Mutating an antibody Fv against a NIPSNAP domain-containing protein

The starting design was a 225-residue antibody Fv that sat across helices and loops of a NIPSNAP domain-containing protein from Candidatus Rokubacteria bacterium. All structures and binding effects here were predicted by a model, and experiments might show otherwise.

Target sequence: MGRIISIHEYDVKPGISAEQFEHALRDAEARGLLQLPGLVAHHFVKGAKGVRSGAYAAVWIYESREAWERLWGTPEHPRPPQEYPDTWKVWEEELLAPLLRDHPDRTRFTAYEELKGFGAG

Starting design: VH: QVQLQQPGAELVKPGASVKLSCKASGYTFTDYIMHWVKQRPGHGLEWIGEIYPRYGVINYNEKIQKKATLTADKSSSTAFMQLSSLTSEDSAVYYCARRNMFTGSVVWGAGTTVTVSS VL: DILLTQSPAILSVSPGERVSFSCRASQSVNGILHWYQQRTNGSPRLLIKYATQSVSGIPSRFSGSGSGTDFTLSINSVESEDIANYYCQQSYSYPKTFGSGTKLEIK

Co-folded model of the target and the binder:
């Protein structure tokens, strides 16, 4: 089974500096808020070019579709936010929500299933 | 023990300003958002705004625009709310509150009763 | 702004009865709704977080249910110490808002 790669695009609230936002990202990592079963890697990124130039996103990499569905439910039956892991709730409600234009639940995202048998590595 | 200490009462004249304090102890002040809530008799609870001291981030209830100014002093672990151009509509109890939704620990101050009287 | 409508305004019950408090949101709050108790002359106290989750130190007779726009706080056997006002509060959308409140009276 291929991995799930989810990309969350963040629209930072006007008036929040890059330093303020990136400080909160470092704090989330230091506090262990992003350590979930089956989440094997994440990357915080900033648009270098294109329509999202200067804009932030997070790339979340899950070991399998099964692990991703245990955390978040299926696309047809998604897990309700009140049932999210406690650390993820803190991440979304205490760190992200004050810094974003809209609530994190309204963040644009797409979860991709990795195509097996491609790539160099 | 987490505590939020607020003065019990403030008597002020119409048109004046008042600066309400909320002194935090028993936790790392900068790690948590401090909320302010107004309660007038007969009107329930009204969220005024919040300040996240570590990041300097402030969010206000826009319905109460220009009435309240939130600040924080990290060195004294104290949050402040200044209320300006006071009228009788501002007579209320004002609470500060610190939430930790991870643990379910929510601590409220005892509230400051502001009375605006000519 | 998300309006939270609580009904009824006053509940009057006998000790030991089950009671339910209703909170209706003007739009979905995705379960990011909390319940508070406020006794006379007291500060609010968190009872239920995220619509359904228990809070440490709160008696097990308190429970929460609901999703979307309709939420319920229940006390399965009311005690005299439960005389208070009860408020729902949403944190899904700014500004954060409280419900109008329901007063519990005990006969």
């Amino acid at each position: 089974m291929g991995r799930i790669i989810s990309i969350h695009e963040y629209d930072v609230k006007p008036g929040i500096s890059a330093e303020q936002f990136e400080h909160a990202l470092r704090d989330a990592e230091a506090r262990g808020l992003l350590q979930l079963p089956g989440l094997v890697a994440h990357h915080f990124v900033k648009g270098a070019k294109g329509v999202r130039s200067g804009a932030y996103a997070a790339v979340w990499i899950y070991e399998s579709r099964e692990a991703w569905e245990r955390l978040w439910g299926t696309p047809e039956h998604p897990r309700p936010p009140q049932e999210y892991p406690d650390t993820w709730k803190v991440w979304e409600e205490e760190l992200l929500a004050p810094l974003l234009r809209d609530h994190p639940d309204r963040t644009r995202f797409t979860a991709y299933e990795e195509l097996k048998g491609f790539g160099a590595g | 023990q987490v505590q939020l200490q607020q003065p019990g009462a403030e008597l002020v004249k119409p048109g004046a300003s008042v600066k309400l304090s909320c002194k935090a102890s028993g936790y790392t002040f900068t790690d948590y958002i401090m909320h302010w809530v107004k309660q007038r008799p007969g009107h329930g609870l009204e969220w005024i705004g919040e300040i996240y001291p570590r990041y300097g981030v402030i969010n206000y209830n826009e319905k109460i625009q220009k009435k309240a100014t939130l600040t924080a002093d990290k060195s004294s672990s104290t949050a402040f709310m200044q209320l300006s151009s006071l009228t009788s509509e501002d007579s209320a109890v004002y609470y500060c509150a610190r939430r930790n939704m991870f643990t379910g620990s929510v601590v409220w101050g005892a509230g400051t009763t502001v009375t605006v009287s000519s | 702004d998300i309006l939270l409508t609580q009904s009824p305004a006053i509940l009057s019950v006998s000790p030991g009865e089950r009671v339910s408090f209703s909170c209706r949101a003007s739009q979905s709050v995705n379960g990011i709704l909390h319940w508070y108790q406020q006794r006379t002359n007291g500060s609010p106290r968190l009872l239920i977080k995220y619509a359904t989750q228990s809070v440490s130190g709160i008696p097990s007779r308190f429970s929460g249910s609901g999703s979307g726009t309709d939420f319920t706080l229940s006390i399965n056997s009311v005690e005299s110490e439960d005389i208070a006002n009860y408020y729902c509060q949403q944190s899904y959308s700014y500004p954060k808002t409280f419900g109008s409140g329901t007063k519990l009276e005990i006969k």

Numbering runs sequentially along each chain. Binder residues are marked heavy or light, and unmarked numbered residues belong to the target.

In CDR-H2, heavy Arg54 formed a salt bridge with target Asp27, heavy Tyr55 lay along the same helix, and heavy Val57 rested on Ile16, Pro98 and Leu99. In CDR-H3, heavy Phe102 covered Asp86, Thr87 and Val90. The light chain met the target around Gln82, Lys89, Glu93 and Asp105.

Design 1 combined heavy p.Tyr55Phe, p.Asn59Tyr and p.Phe102Ala with light p.Tyr92His. Computed binding fell far below that of the start, which remained the parent. Heavy Tyr55, heavy Asn59 and light Tyr92 had hydrogen-bonded to target Asp27, Lys13 and Arg106, respectively. Disturbing several anchors at once may have been costly, but the variant could not be placed reliably, so its contacts were unknown.

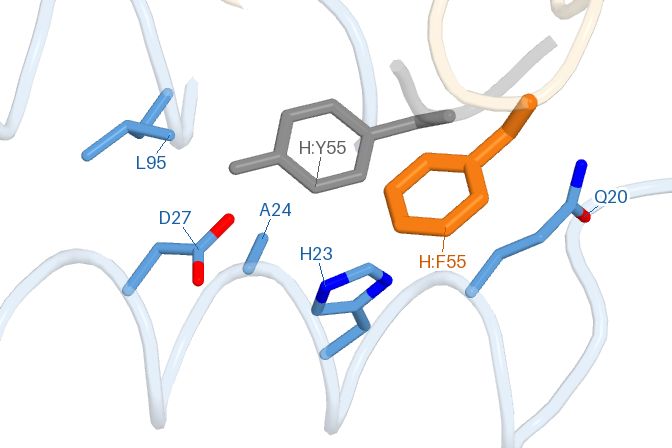
Heavy p.Tyr55Phe laid onto the parent's pose, with the old side chain gray, the new one orange, and target Gln20, His23, Ala24, Asp27 and Leu95 blue. Only one of the repeated predictions is pictured each time, with dashes for its possible hydrogen bonds; the discussion ignores those that don't recur across predictions.

Design 2 introduced light p.Ile32Tyr and p.Val55Leu, and it outperformed the parent in silico. Light Ile32 had touched only target Glu93. The tyrosine also reached Pro81, His103 and Asp105, hydrogen-bonding to the last. A broad ring with a polar tip probably suited this partly charged surface, while light position 55 made no stable contact before or after. Both mutations were carried forward.

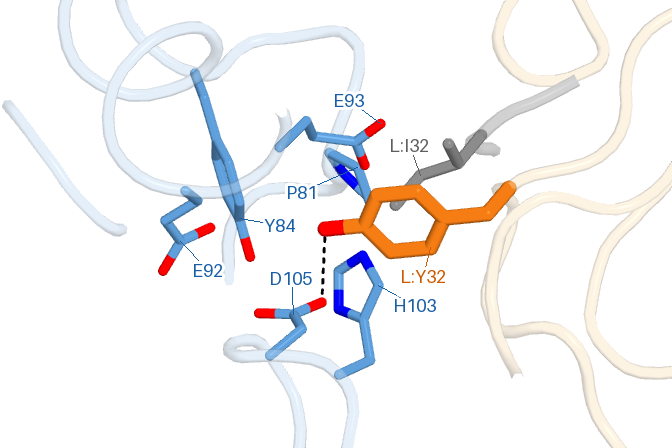
Light p.Ile32Tyr among target Pro81, Glu93, His103 and Asp105.

Design 3 carried heavy p.Ile33Leu, p.Tyr55Gly and p.Gly56Ile with light p.Tyr50Glu. Computed binding went down, and the parent was kept. Heavy Leu33 added contact with target Pro98, and light Glu50 traded aromatic packing for a salt bridge to Lys89. Heavy Ile56 retained a backbone bond to Gln20. Heavy Gly55, however, only grazed His23, and losing the ring from that helix plausibly outweighed the gains.

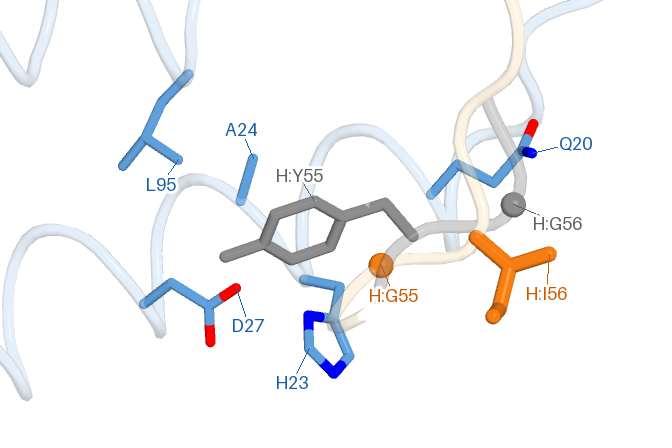
Heavy p.Tyr55Gly and p.Gly56Ile beside target Gln20, His23, Ala24 and Asp27.

With heavy p.Tyr52Ile and p.Arg54Lys plus light p.Gly31Thr, design 4 raised computed binding. Heavy position 52 shifted its contact from target Leu95 to Pro98, a natural partner for an aliphatic side chain. Heavy Lys54 kept the Asp27 salt bridge and also lay against that residue. Light Thr31 packed and hydrogen-bonded with Gln82, where glycine had offered no lasting contact. Any of the three could have helped, and this became the parent.

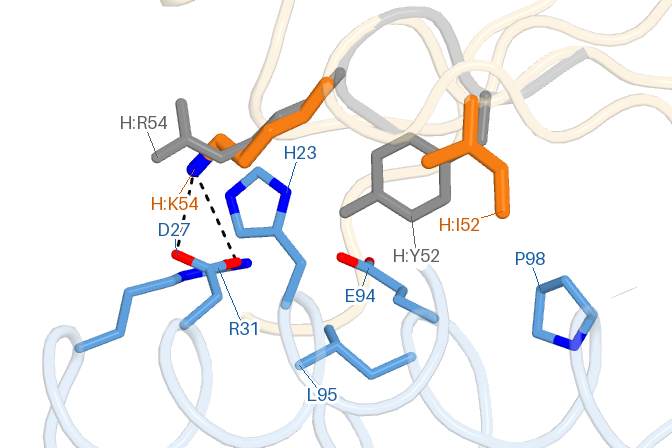
Heavy p.Tyr52Ile and p.Arg54Lys near target Asp27, Leu95 and Pro98.

Design 5 paired heavy p.Tyr32Gln and p.Tyr55Phe with light p.Tyr50Lys. It roughly matched the parent in silico and was not adopted. Heavy Phe55 lost the hydrogen bonds to target Gln20 and Asp27 but still covered the helix, suggesting that the ring mattered more than the hydroxyl. A new salt bridge from light Lys50 to Glu93 may also have compensated. Heavy position 32 had little contact to lose.

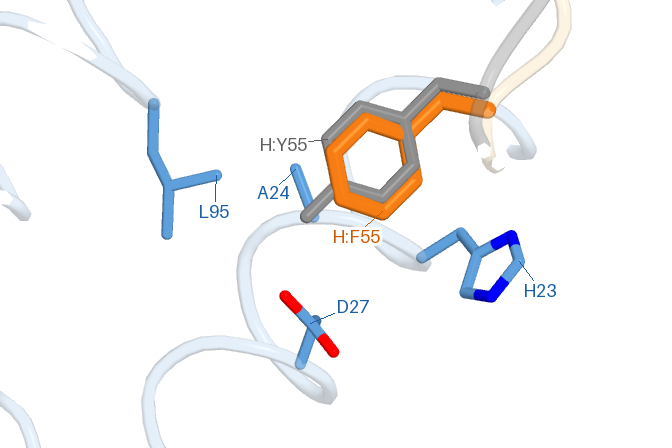
Heavy p.Tyr55Phe against target His23, Ala24, Asp27 and Leu95.

Design 6, with heavy p.Tyr32Leu and p.Met101Lys and light p.Tyr50Phe, underperformed in silico and was dropped. Heavy Met101 had lain across target Val90, Glu93 and Glu94, whereas lysine found no steady partner despite the nearby acids. Heavy Phe102 also lost Thr87 and Val90. Loosened CDR-H3 packing seemed the likeliest cause, since light Phe50 still met Gln82 and heavy Leu32 stayed peripheral.

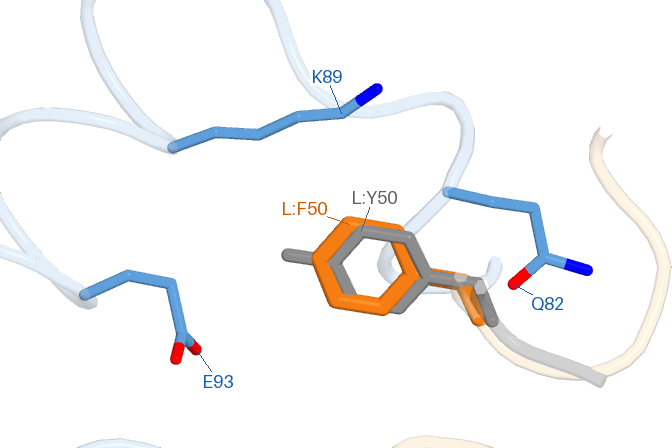
Light p.Tyr50Phe beside target Gln82, Lys89 and Glu93.

Design 7 made heavy p.Lys54Arg and p.Val57Trp. Computed binding dropped steeply, and the parent stood. The tryptophan reached target Ala24 but gave up Ile16, the arginine scarcely met Asp27, and heavy Tyr55 lost its backbone bond to Gln20. A bulky ring in place of valine may have shifted the whole loop.

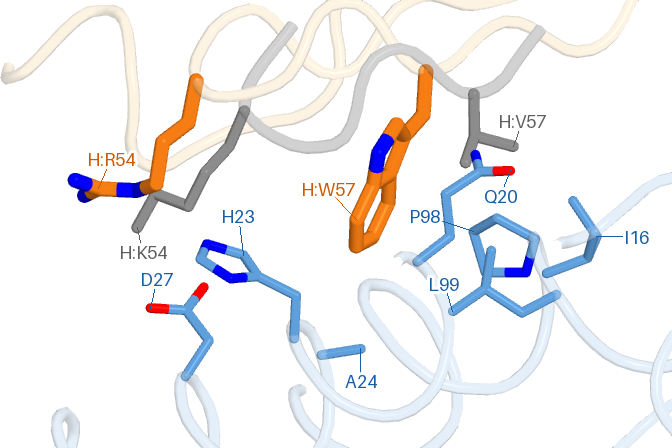
Heavy p.Val57Trp and p.Lys54Arg with target Ile16, Gln20, Ala24, Asp27 and Leu99.

Design 8 joined heavy p.Glu50Val to light p.Thr31Asn and greatly underperformed the parent in silico. Heavy Glu50 had only brushed target Pro98, while light Thr31 had bonded to Gln82. No dependable pose emerged, so contacts could not explain the loss. Neither mutation was kept.

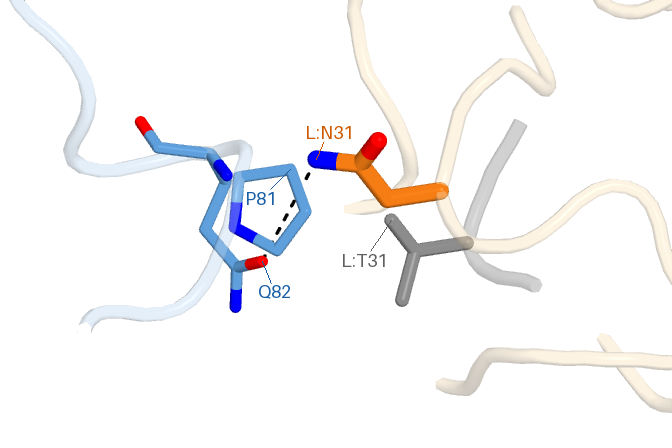
Light p.Thr31Asn near target Pro81 and Gln82.

In design 9, heavy p.Asn100His accompanied light p.Thr31Asn and p.Tyr94Trp. Computed binding went far down, leaving the parent in place. Light Asn31 preserved the contacts with target Gln82, light Trp94 settled against Lys13 and Pro98, and heavy His100 made no stable contact. The harm may have been indirect, as heavy Phe102 left Thr87 and Val90 and light Tyr92 lost its bond to Asp105.

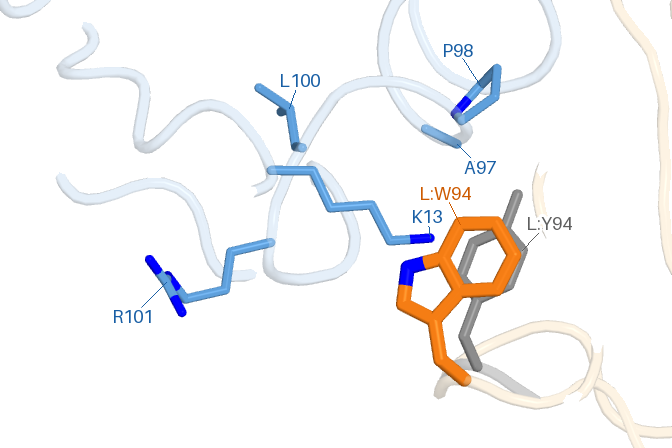
Light p.Tyr94Trp near target Lys13, Ala97 and Pro98.

Design 10 restored two starting residues through heavy p.Lys54Arg and light p.Tyr32Ile. It underperformed in silico and was set aside. Arginine kept the salt bridge to target Asp27, though not lysine's packing. Isoleucine retained His103 but lost Pro81, Glu93 and Asp105. This again suggested a role for the ring of light Tyr32, without isolating it.

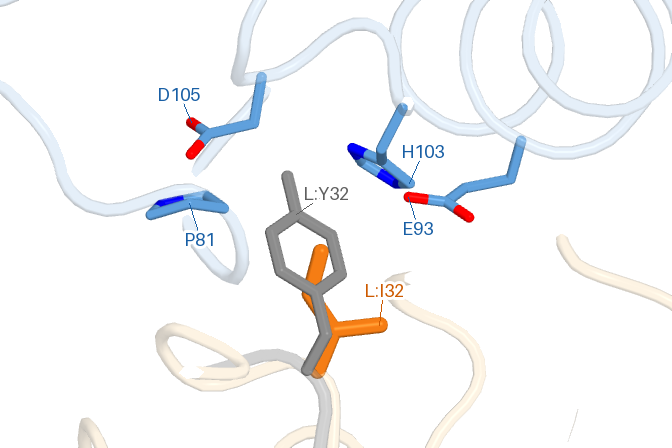
Light p.Tyr32Ile among target Pro81, Glu93, His103 and Asp105.

Heavy p.Ile33Tyr and p.Val57Ser made up design 11, whose computed binding was much lower than the parent's. Heavy Ile33 had rested on target Glu94, and heavy Val57 on Ile16, Gln20 and Leu99. Tyrosine might have crowded the first site, and serine might have been too small and polar for the second, but the pose was too uncertain to tell. Both were discarded.

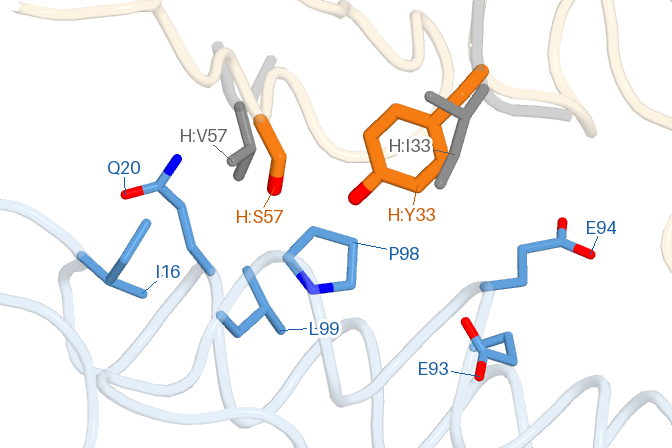
Heavy p.Val57Ser and p.Ile33Tyr with target Ile16, Gln20, Glu94 and Leu99.

Design 12 combined heavy p.Phe102Val with light p.Tyr50Phe and p.Gln53Met. Computed binding held about level, and the parent stayed. Heavy Val102 kept target Asp86 and Val90 while releasing Leu33 and Thr87, so a large ring appeared dispensable there. Both new light residues lay against Gln82. The bond from light Gln53 to its backbone disappeared, perhaps offset by a new one between light Thr52 and Gln82.

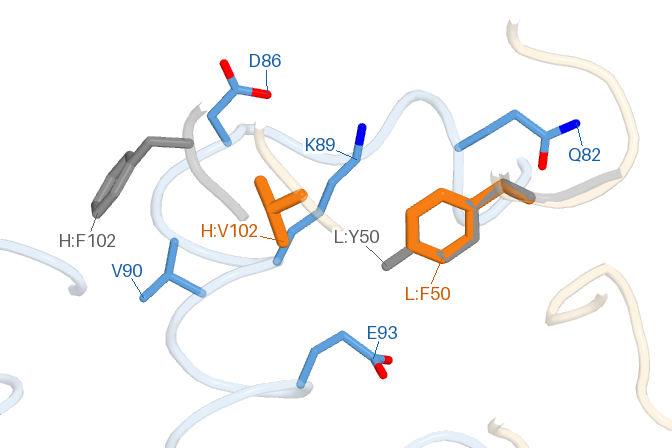
Heavy p.Phe102Val and light p.Tyr50Phe near target Gln82, Asp86 and Val90, with the parent laid onto the new pose.

Design 13 brought together heavy p.Asp31Lys, p.Glu50Tyr and p.Asn59Lys and light p.Tyr92Asp. It underperformed by a wide margin in silico and was not retained. Heavy Asn59 had bonded to target Lys13 and the Pro98 backbone, and light Tyr92 to Asp105. The replacements could have set like charges beside Lys13 and Asp105, although there was no trustworthy pose to confirm repulsion.

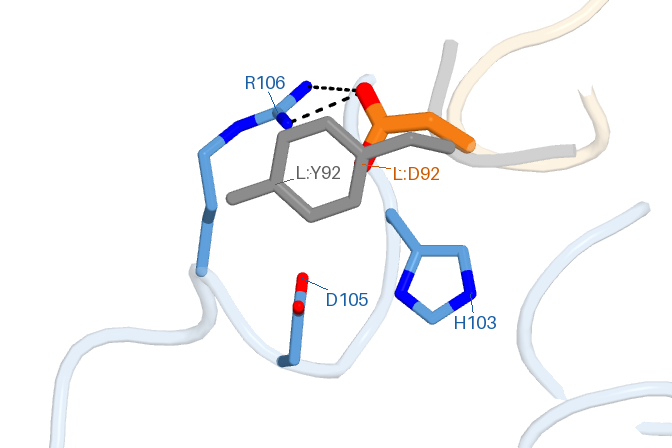
Light p.Tyr92Asp beside target His103, Asp105 and Arg106.

Design 14 changed CDR-H3 with heavy p.Asn100Ser, p.Met101Ile, p.Phe102Ala and p.Thr103Arg. Computed binding went up. Two previously unengaged positions now met target Glu94, heavy Ser100 by a hydrogen bond and heavy Arg103 by a salt bridge. The arginine also lay on Val90, though close to the like-charged Arg31. Heavy Ala102 touched Lys89 and Val90, heavy Ile101 lost methionine's contacts, and light Tyr50 gained a bond to Glu93. The new polar contacts probably outweighed the lost packing, and all four mutations entered the parent.

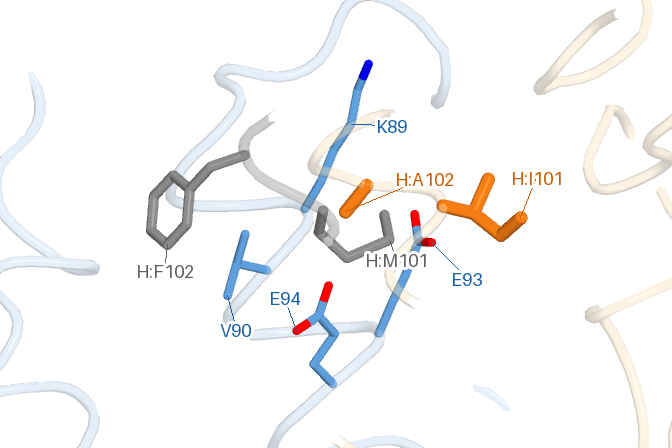
Heavy p.Phe102Ala and p.Met101Ile near target Lys89, Val90, Glu93 and Glu94, with the previous parent laid onto the new pose.

Design 15 carried heavy p.Lys54Asn and p.Ala102Glu with light p.Tyr94Trp, and computed binding declined. Heavy Asn54 replaced the salt bridge to target Asp27 with a hydrogen bond, and light Trp94 lost tyrosine's contact with Pro98. Heavy Glu102 paired with Arg31, but heavy Ser100 let go of Glu94. The new charge pair apparently did not cover these losses, and the parent was kept.

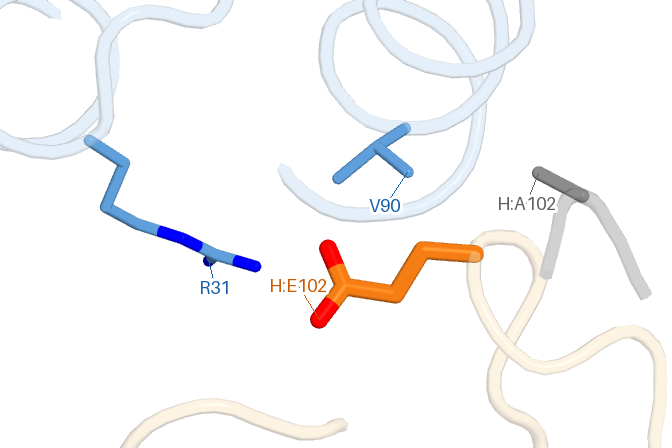
Heavy p.Ala102Glu near target Arg31 and Val90, with the parent laid onto the new pose.

Design 16 introduced heavy p.Ile52Arg, p.Asn59Asp and p.Arg103Tyr. It strongly underperformed in silico and was dropped. Heavy Arg52 left target Pro98 for Glu94, bringing its charge near Arg31, while heavy Tyr103 forfeited the Glu94 salt bridge. Heavy Asp59 formed a salt bridge with Lys13 but lost the Pro98 backbone bond, plausibly because aspartate lacks asparagine's hydrogen-bond donor. Each change could have contributed.

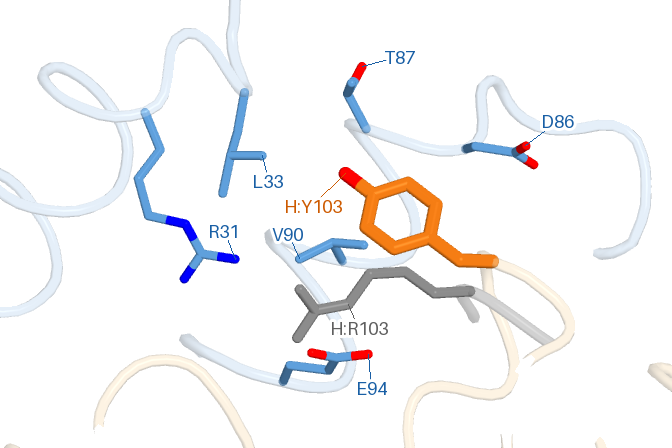
Heavy p.Arg103Tyr among target Arg31, Asp86, Val90 and Glu94.

Design 17, with light p.Tyr50Ser and p.Tyr94Phe, performed about as well as the parent in silico and did not replace it. Serine gave up the contacts with target Lys89 and Glu93 and only skimmed Gln82, while phenylalanine sat loosely near Pro98. New packing and a backbone bond from heavy Ala102 to Glu93 may have made up the difference.

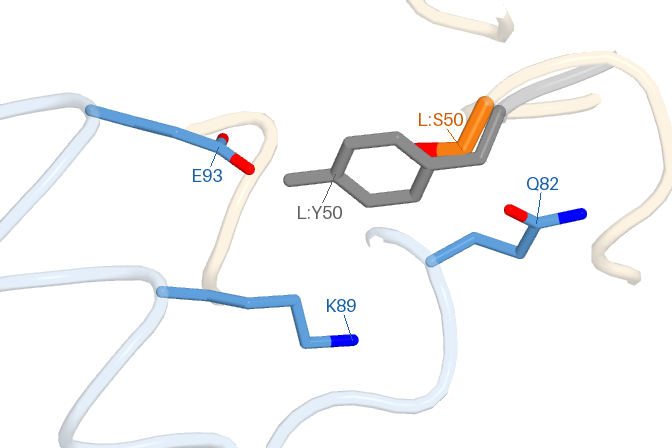
Light p.Tyr50Ser beside target Gln82, Lys89 and Glu93.

Design 14 was the best overall, with a confidently predicted interface and computed binding far above the start. It carried heavy p.Tyr52Ile, p.Arg54Lys, p.Asn100Ser, p.Met101Ile, p.Phe102Ala and p.Thr103Arg, together with light p.Gly31Thr, p.Ile32Tyr and p.Val55Leu.

Final design: VH: QVQLQQPGAELVKPGASVKLSCKASGYTFTDYIMHWVKQRPGHGLEWIGEIIPKYGVINYNEKIQKKATLTADKSSSTAFMQLSSLTSEDSAVYYCARRSIARGSVVWGAGTTVTVSS VL: DILLTQSPAILSVSPGERVSFSCRASQSVNTYLHWYQQRTNGSPRLLIKYATQSLSGIPSRFSGSGSGTDFTLSINSVESEDIANYYCQQSYSYPKTFGSGTKLEIK

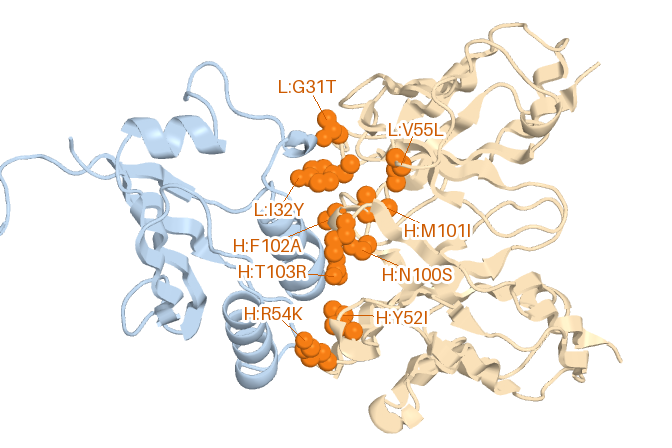
The whole final complex, with the target pale blue, the binder pale orange, and side chains that differ from the start as orange spheres.

Because mutations always came in groups, preferences at single positions remained inferences. In CDR-H2, the predictions favored lysine at heavy 54 against target Asp27 and an aromatic ring at heavy 55 along the same helix. They also favored compact aliphatic residues at heavy 52 and 57 over Pro98, Ile16 and Leu99, and asparagine at heavy 59 between Lys13 and the Pro98 backbone. CDR-H3 did best with serine at heavy 100 and arginine at heavy 103 engaging Glu94 while Val90 stayed covered.

On the light chain, the predictions favored threonine at light 31 against Gln82 and tyrosines at light 32 and 92 around His103 and Asp105, while light 50 tolerated varied side chains. Computed binding fell in designs that stripped the ring from heavy 55, made heavy 57 bulky or polar, replaced heavy Glu50, put tryptophan at light 94, or introduced like charges at the positions facing Lys13 and Asp105.